A helical surface that mixes charged, polar and greasy side chains poses a chemical problem: a binder has to cover the hydrocarbon while repaying each polar group for the water it displaces. Our surface belonged to an IDEAL domain-containing protein from an unclassified Planomicrobium, and our binder was a 126-residue nanobody. Every structure and binding effect described here was a computational prediction, with nothing measured.

The target sequence was: MKEEGAMRSWAEELELENQLYTSQLNHFERNRAELNLKKLILTEIMVSHRDDSTYNSETFKAHFRLDQIAAKLKHLQSEEQVKMEEELLQKLYYNTLVLDRIKTISR

The starting nanobody was: DVQLVESGGGLVQAGGSLRLSCAASGFTFSDYIMYWGRQAPGKGREWVSGITPKGRIKAYASSVKGRFTISRDNAKNTLYLQMNNLKPEDTALYYCVKGAYSSDGSSSSGSGFDYWGQGTQVTVSS

Structure prediction before any mutation:
Amino acid sequence: MKEEGAMRSWAEELELENQLYTSQLNHFERNRAELNLKKLILTEIMVSHRDDSTYNSETFKAHFRLDQIAAKLKHLQSEEQVKMEEELLQKLYYNTLVLDRIKTISR
Amino acid sequence: DVQLVESGGGLVQAGGSLRLSCAASGFTFSDYIMYWGRQAPGKGREWVSGITPKGRIKAYASSVKGRFTISRDNAKNTLYLQMNNLKPEDTALYYCVKGAYSSDGSSSSGSGFDYWGQGTQVTVSS
Repeated sequence: MKEEGAMRSWAEELELENQLYTSQLNHFERNRAELNLKKLILTEIMVSHRDDSTYNSETFKAHFRLDQIAAKLKHLQSEEQVKMEEELLQKLYYNTLVLDRIKTISR
Repeated sequence: DVQLVESGGGLVQAGGSLRLSCAASGFTFSDYIMYWGRQAPGKGREWVSGITPKGRIKAYASSVKGRFTISRDNAKNTLYLQMNNLKPEDTALYYCVKGAYSSDGSSSSGSGFDYWGQGTQVTVSS
């Protein structure tokens, strides 16, 4: 069936959805990477200054909100978060399958 | 030029195992979502599994979950599918699929369609 105008409009919608889903997956991955690096840096400083009398580890943790970084990282690694990202990946595949079929029909 | 070359298919008895490989070239492999799909005789294309660019998130069709494992080696530009406890209904042409969008949000195809390999045949006898 050759309903080219309607199918191209639907294809554009699916492509925009896939851009959104991909952006979301990339955002979560970047956010995990950033928080992991922040946690690593802060932890290394705490270890290297444990014998420094001018250093207070509780004040340092509070200033950089290390507990909040750790909690957010734990959430981003949770089973609930993983499942949500798996659903995004599946939606991407389904949209791509439909887009491929629309291309075949719209010649 | 994007190329996806599948290998590792063959004839295997039910309950057996196979490991499929997909050698990728012509694009920055580590930036793209990758998939395995399959097509049984007389049927349409079916989703099997998908994996994110860094390999952290893996998703599976319900019919293969627990039996199949997708993985990737970004240093070797290679995608894998480990298939265990194979069943006759797993008989199909298996192909890898390049996602249309990269981790930086750009589209390599411009139209949003994925690139598909030619496939490797898996035949599971009872």

Residues were numbered sequentially along each chain, without an antibody numbering scheme. A script chose the mutations, all in the binder, and each variant was compared with the parent sequence, meaning the best design up to that point.

We began with R56S in CDR2, and predicted binding moved upward. The arginine had rested against target E29 and R32, bringing like charges together. Serine hydrogen-bonded to E29 through both side chain and backbone, and the backbones of binder K54 and G55 joined in. Removing the repulsion probably let the loop settle around the glutamate. This variant became the parent sequence.

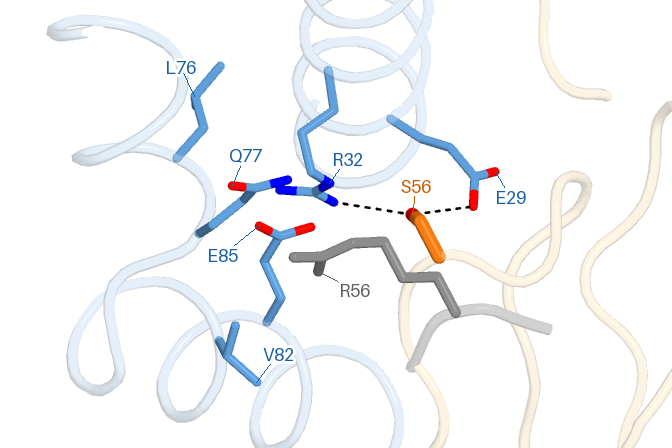
R56S near target E29 and R32, with the old side chain gray, the new one orange and target residues blue. These views use one predicted model apiece and draw its polar contacts as dashes; only those that persist from model to model count as bonds in the text.

For K58P, also in CDR2, the calculation predicted poorer binding. Lysine and proline both only grazed target E86, so the local contacts explained little, although binder S103 lost its backbone hydrogen bond to target R30. Proline may have constrained the backbone unfavorably. K58 stayed.

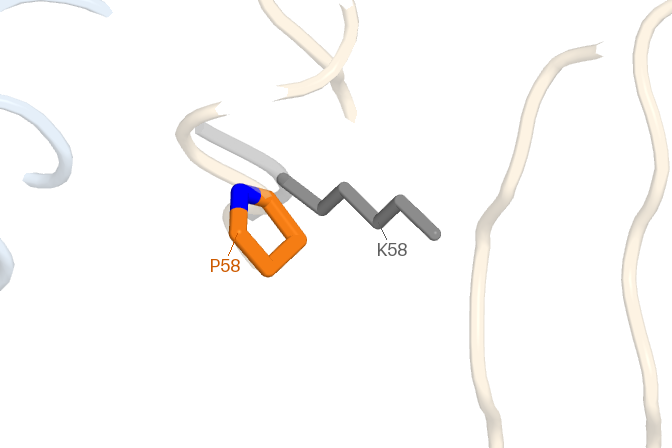
K58P, with no target residue near enough to be drawn.

Y101R in CDR3 was a large step backward in predicted binding. The tyrosine had lain against target N18, Q19 and T22, an uncharged polar patch. With arginine, the model could not place the binder reliably, leaving no new contacts to interpret. The mutation was dropped.

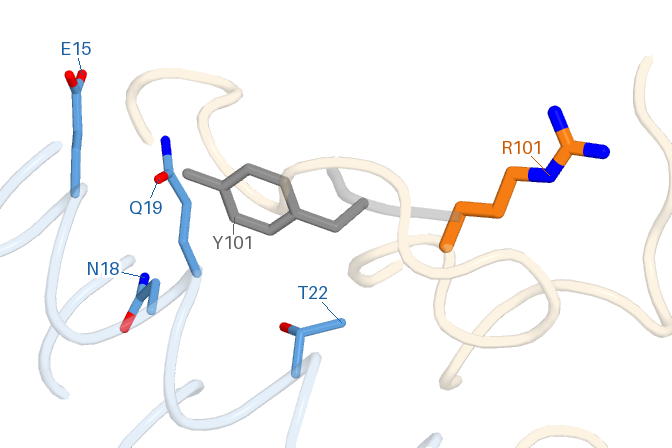
Y101R with target E15, N18, Q19 and T22.

With Y101S, the binder was predicted to associate about as readily as the parent sequence. Serine gave up the ring's packing and merely brushed target T22. Elsewhere, hydrogen bonds to target N26 and K103 disappeared, while binder Y35 gained one to the backbone of target L89 and binder T52 met target L25. These changes may have balanced out, and Y101 was retained.

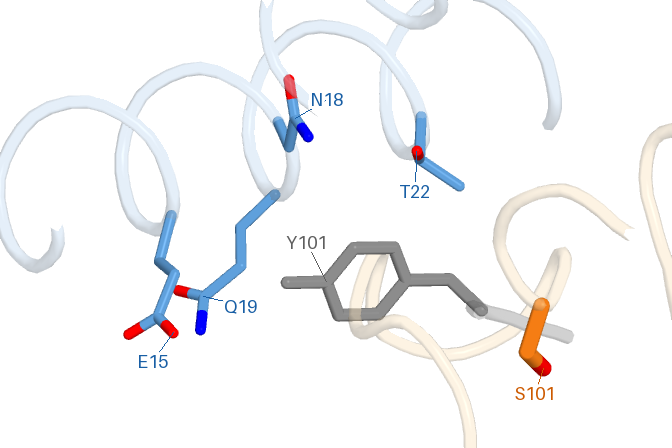
Y101S with target E15, N18, Q19 and T22.

After G99V and F113V, made together in CDR3, modelled binding rose. G99 had made no lasting contact, whereas V99 packed against target L92. Position 113 had no lasting contact in either the parent sequence or the variant. Covering a leucine with valine was a plausible source of the gain, but neither mutation was tested alone. Both were carried forward.

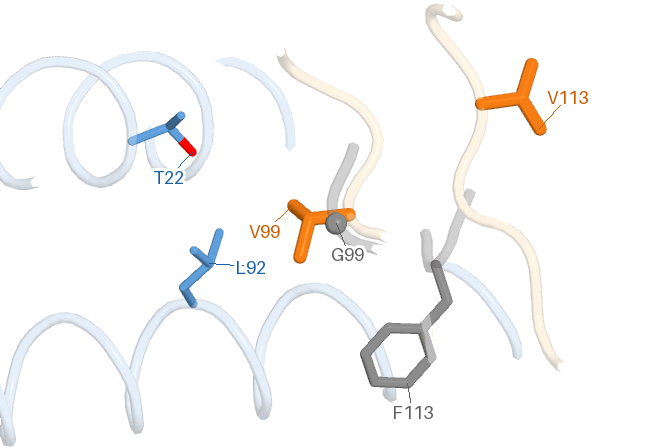
G99V and F113V with target T22 and L92, the old binder overlaid on the new pose.

For A59V in CDR2 together with D104K in CDR3, the model predicted weaker binding. A59 had packed against target E86 and L89, but valine kept only L89. D104 had skimmed target R30, and lysine found no stable partner. Binder I33 and R45 also lost contact with target L25 and L97, respectively. Either mutation could have been responsible, and neither was kept.

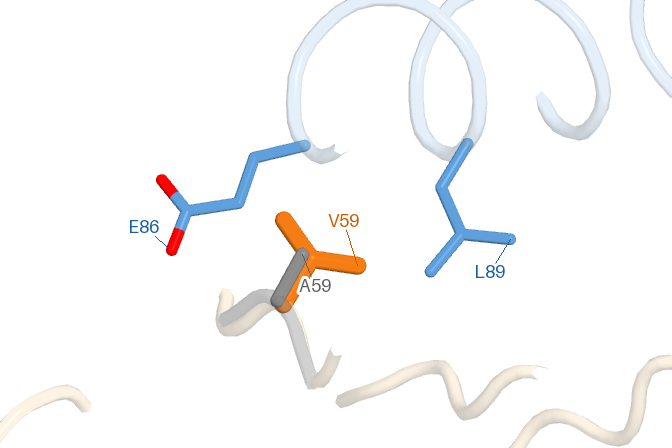
A59V with target E86 and L89.

D104S was neither a gain nor a loss in predicted binding. The faint contact with target R30 vanished, so the aspartate's charge apparently contributed little. That cast some suspicion on V59 in the preceding variant, without clearing lysine at 104. The parent sequence stood.

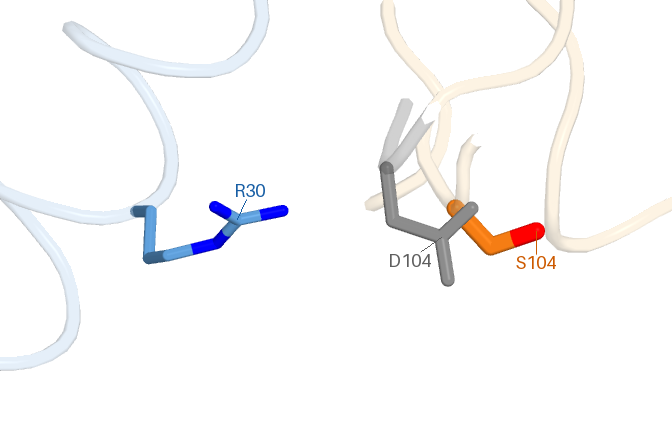
D104S with target R30.

The Y35F variant, altered in CDR1, was expected to associate more readily. The tyrosine had packed against target L89, L92 and Y93 and hydrogen-bonded to the L89 backbone. Phenylalanine kept the packing without that bond, while binder W47 gained packing and a backbone hydrogen bond with target Y94, and binder I57 reached target L25. In such greasy surroundings, the hydroxyl may have cost more to bury than its bond repaid. Y35F entered the parent sequence.

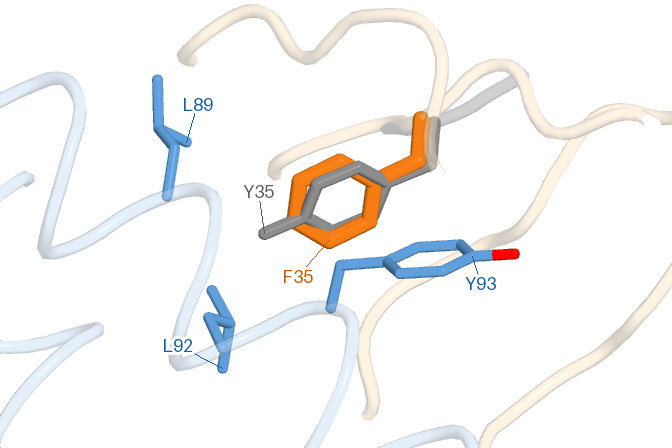
Y35F with target L89, L92 and Y93.

Following T52V in CDR2, computed binding fell sharply. Threonine had hydrogen-bonded to target E29. Valine, nearly the same shape but lacking the hydroxyl, packed against target L25, E29 and L89 instead, and binder W47 lost hold of target Y94. The added packing apparently could not make up for depriving a carboxylate of its partner. T52 stayed.

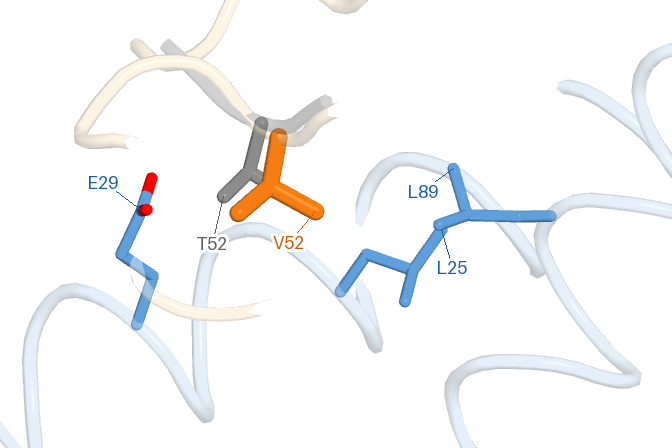
T52V with target L25, E29 and L89.

The prediction for Y101G pointed to poorer binding. In this parent sequence the tyrosine packed against target N18, Q19 and T22 and also hydrogen-bonded to Q19, while glycine scarcely reached T22. Since serine had been tolerated in an earlier background, losing the ring was an incomplete explanation. Glycine's flexibility or the lost hydrogen bond may have mattered. We kept Y101.

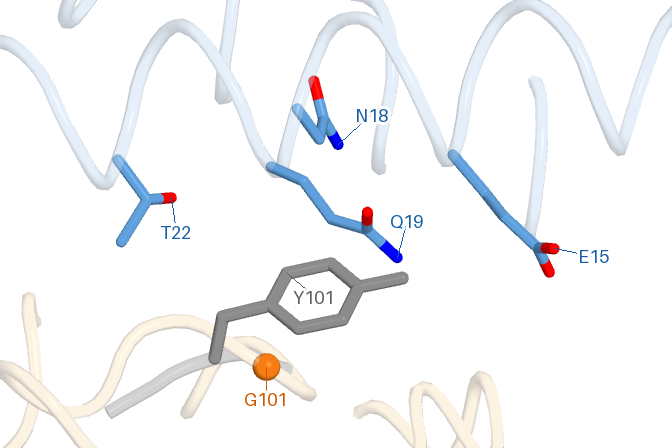
Y101G with target E15, N18, Q19 and T22.

K54S in CDR2 was a major setback for predicted binding. Lysine had packed against target E29 and A33, with its backbone bonded to E29. Serine kept that bond and added its own, but the packing disappeared, as did the backbone bonds from binder G55 and S56 to E29. The long, positive side chain probably helped seat the whole loop beside the glutamate. K54 remained.

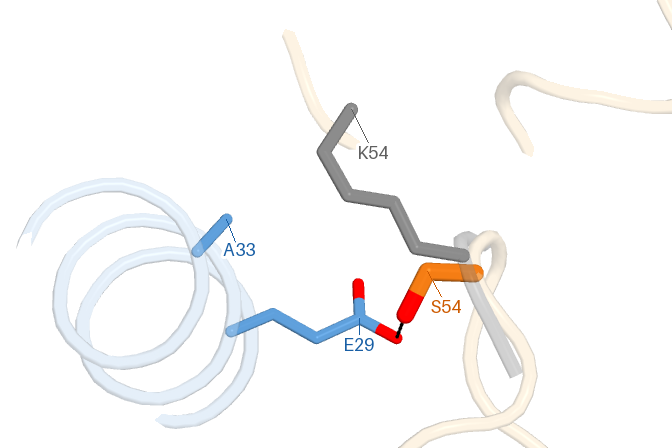
K54S with target E29 and A33.

Y101R, now made in the updated parent sequence, was predicted to associate less readily. Arginine formed no persistent contact in place of the tyrosine's packing and its bond to target Q19, and binder S103 lost its bond to target R30. A long, charged side chain seemed ill suited to this neutral patch in both backgrounds, and it was again discarded.

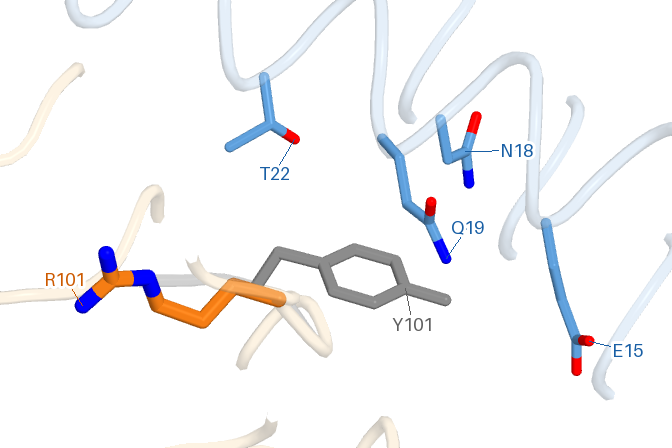
Y101R with target E15, N18, Q19 and T22.

With V99Y in CDR3, modelled binding dropped steeply. Tyrosine preserved valine's contact with target L92 and added packing and a hydrogen bond with target T22. However, binder I33 lost target T22 and L25, and binder W47 lost its bond to target Y94. The bulky ring likely crowded out its neighbor. V99 was retained.

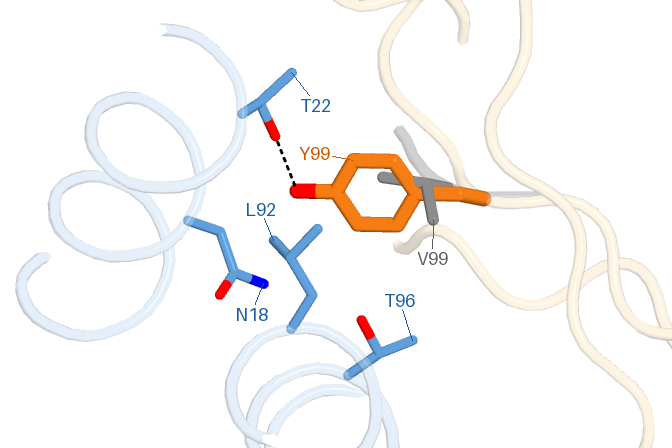
V99Y with target N18, T22, L92 and T96.

Assessing S103R in CDR3 suggested that predicted binding was essentially unchanged. The serine's backbone had hydrogen-bonded to target N26 and R30, whereas arginine made only glancing contact with N26. Those bonds seemed dispensable, though the contacts did not reveal why. The parent sequence kept S103.

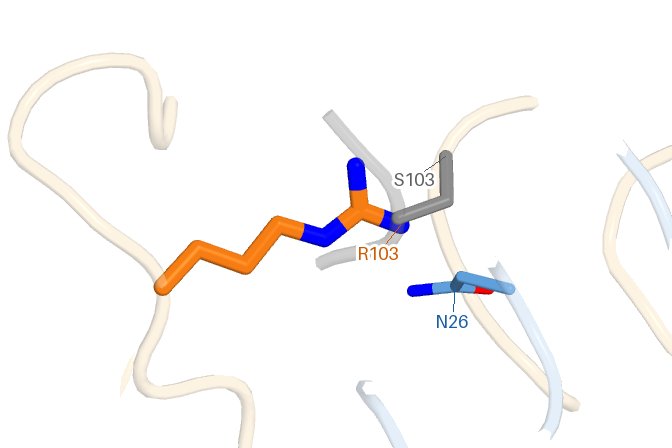
S103R with target N26, the old binder overlaid on the new pose.

T52N put predicted binding far behind the parent sequence. Asparagine lost threonine's hydrogen bond and hardly touched target E29 or L89, while binder I33 slipped off target L25 and L92. Read alongside valine, this implied that neither shape nor polarity alone sufficed, and that the site favored a well-placed hydroxyl. The mutation was set aside.

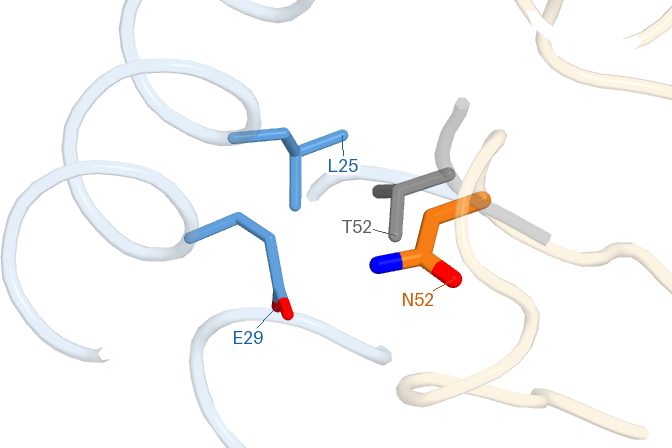
T52N with target L25 and E29.

Combining F35Y with K54S gave a variant expected to associate much less readily. Y35 regained its bond to the target L89 backbone, and S54 again traded packing on target E29 and A33 for a hydrogen bond to E29. Binder I33 lost target T22 and L25. K54S alone had already caused a large predicted loss, so the share due to F35Y was unclear. Neither was adopted.

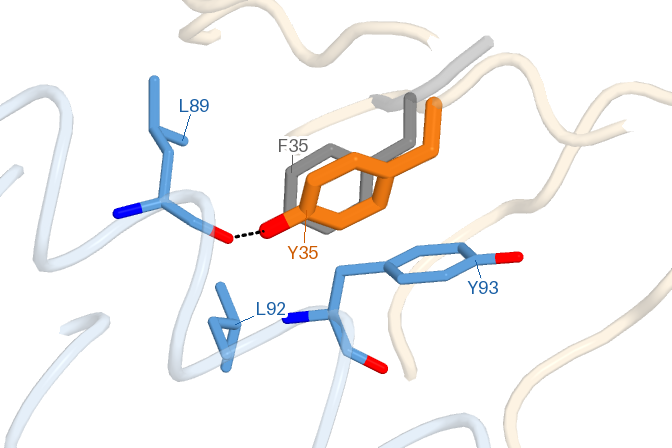
F35Y with target L89, L92 and Y93.

The best design overall therefore carried Y35F, R56S, G99V and F113V. It was predicted to bind far better than the starting nanobody, with a confidently modelled interface.

Its sequence was: DVQLVESGGGLVQAGGSLRLSCAASGFTFSDYIMFWGRQAPGKGREWVSGITPKGSIKAYASSVKGRFTISRDNAKNTLYLQMNNLKPEDTALYYCVKVAYSSDGSSSSGSGVDYWGQGTQVTVSS

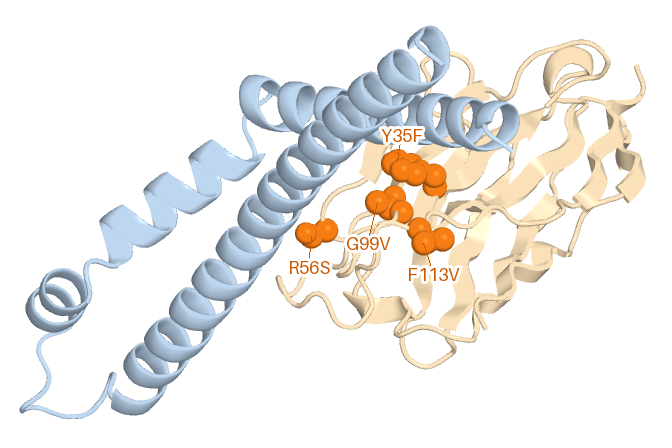
The final complex, with the target pale blue, the binder pale orange and side chains differing from the start as orange spheres.

So what did this target want? The predictions favored a CDR2 loop gathered around target E29, with threonine's hydroxyl at binder position 52, a long lysine at 54 and a small serine at 56. Against target L89, L92 and Y93, they favored nonpolar side chains of the right size: phenylalanine at 35 and valine at 99, the latter gained alongside V113. Binder I33, W47, I57, A59 and W116 extended the packing, and framework R45 and K65 formed salt bridges with target D100 and E86, although none of these was tested individually. Tyrosine suited binder position 101, where serine was tolerated earlier, and 103 and 104 each accepted a substitution.

The predictions argued against arginine at 56 beside target R32, proline at 58, a bulky ring at 99, arginine or glycine at 101, and the replacements tried for T52 and K54. Above all, they discouraged buying a new contact at the expense of those its neighbors already made.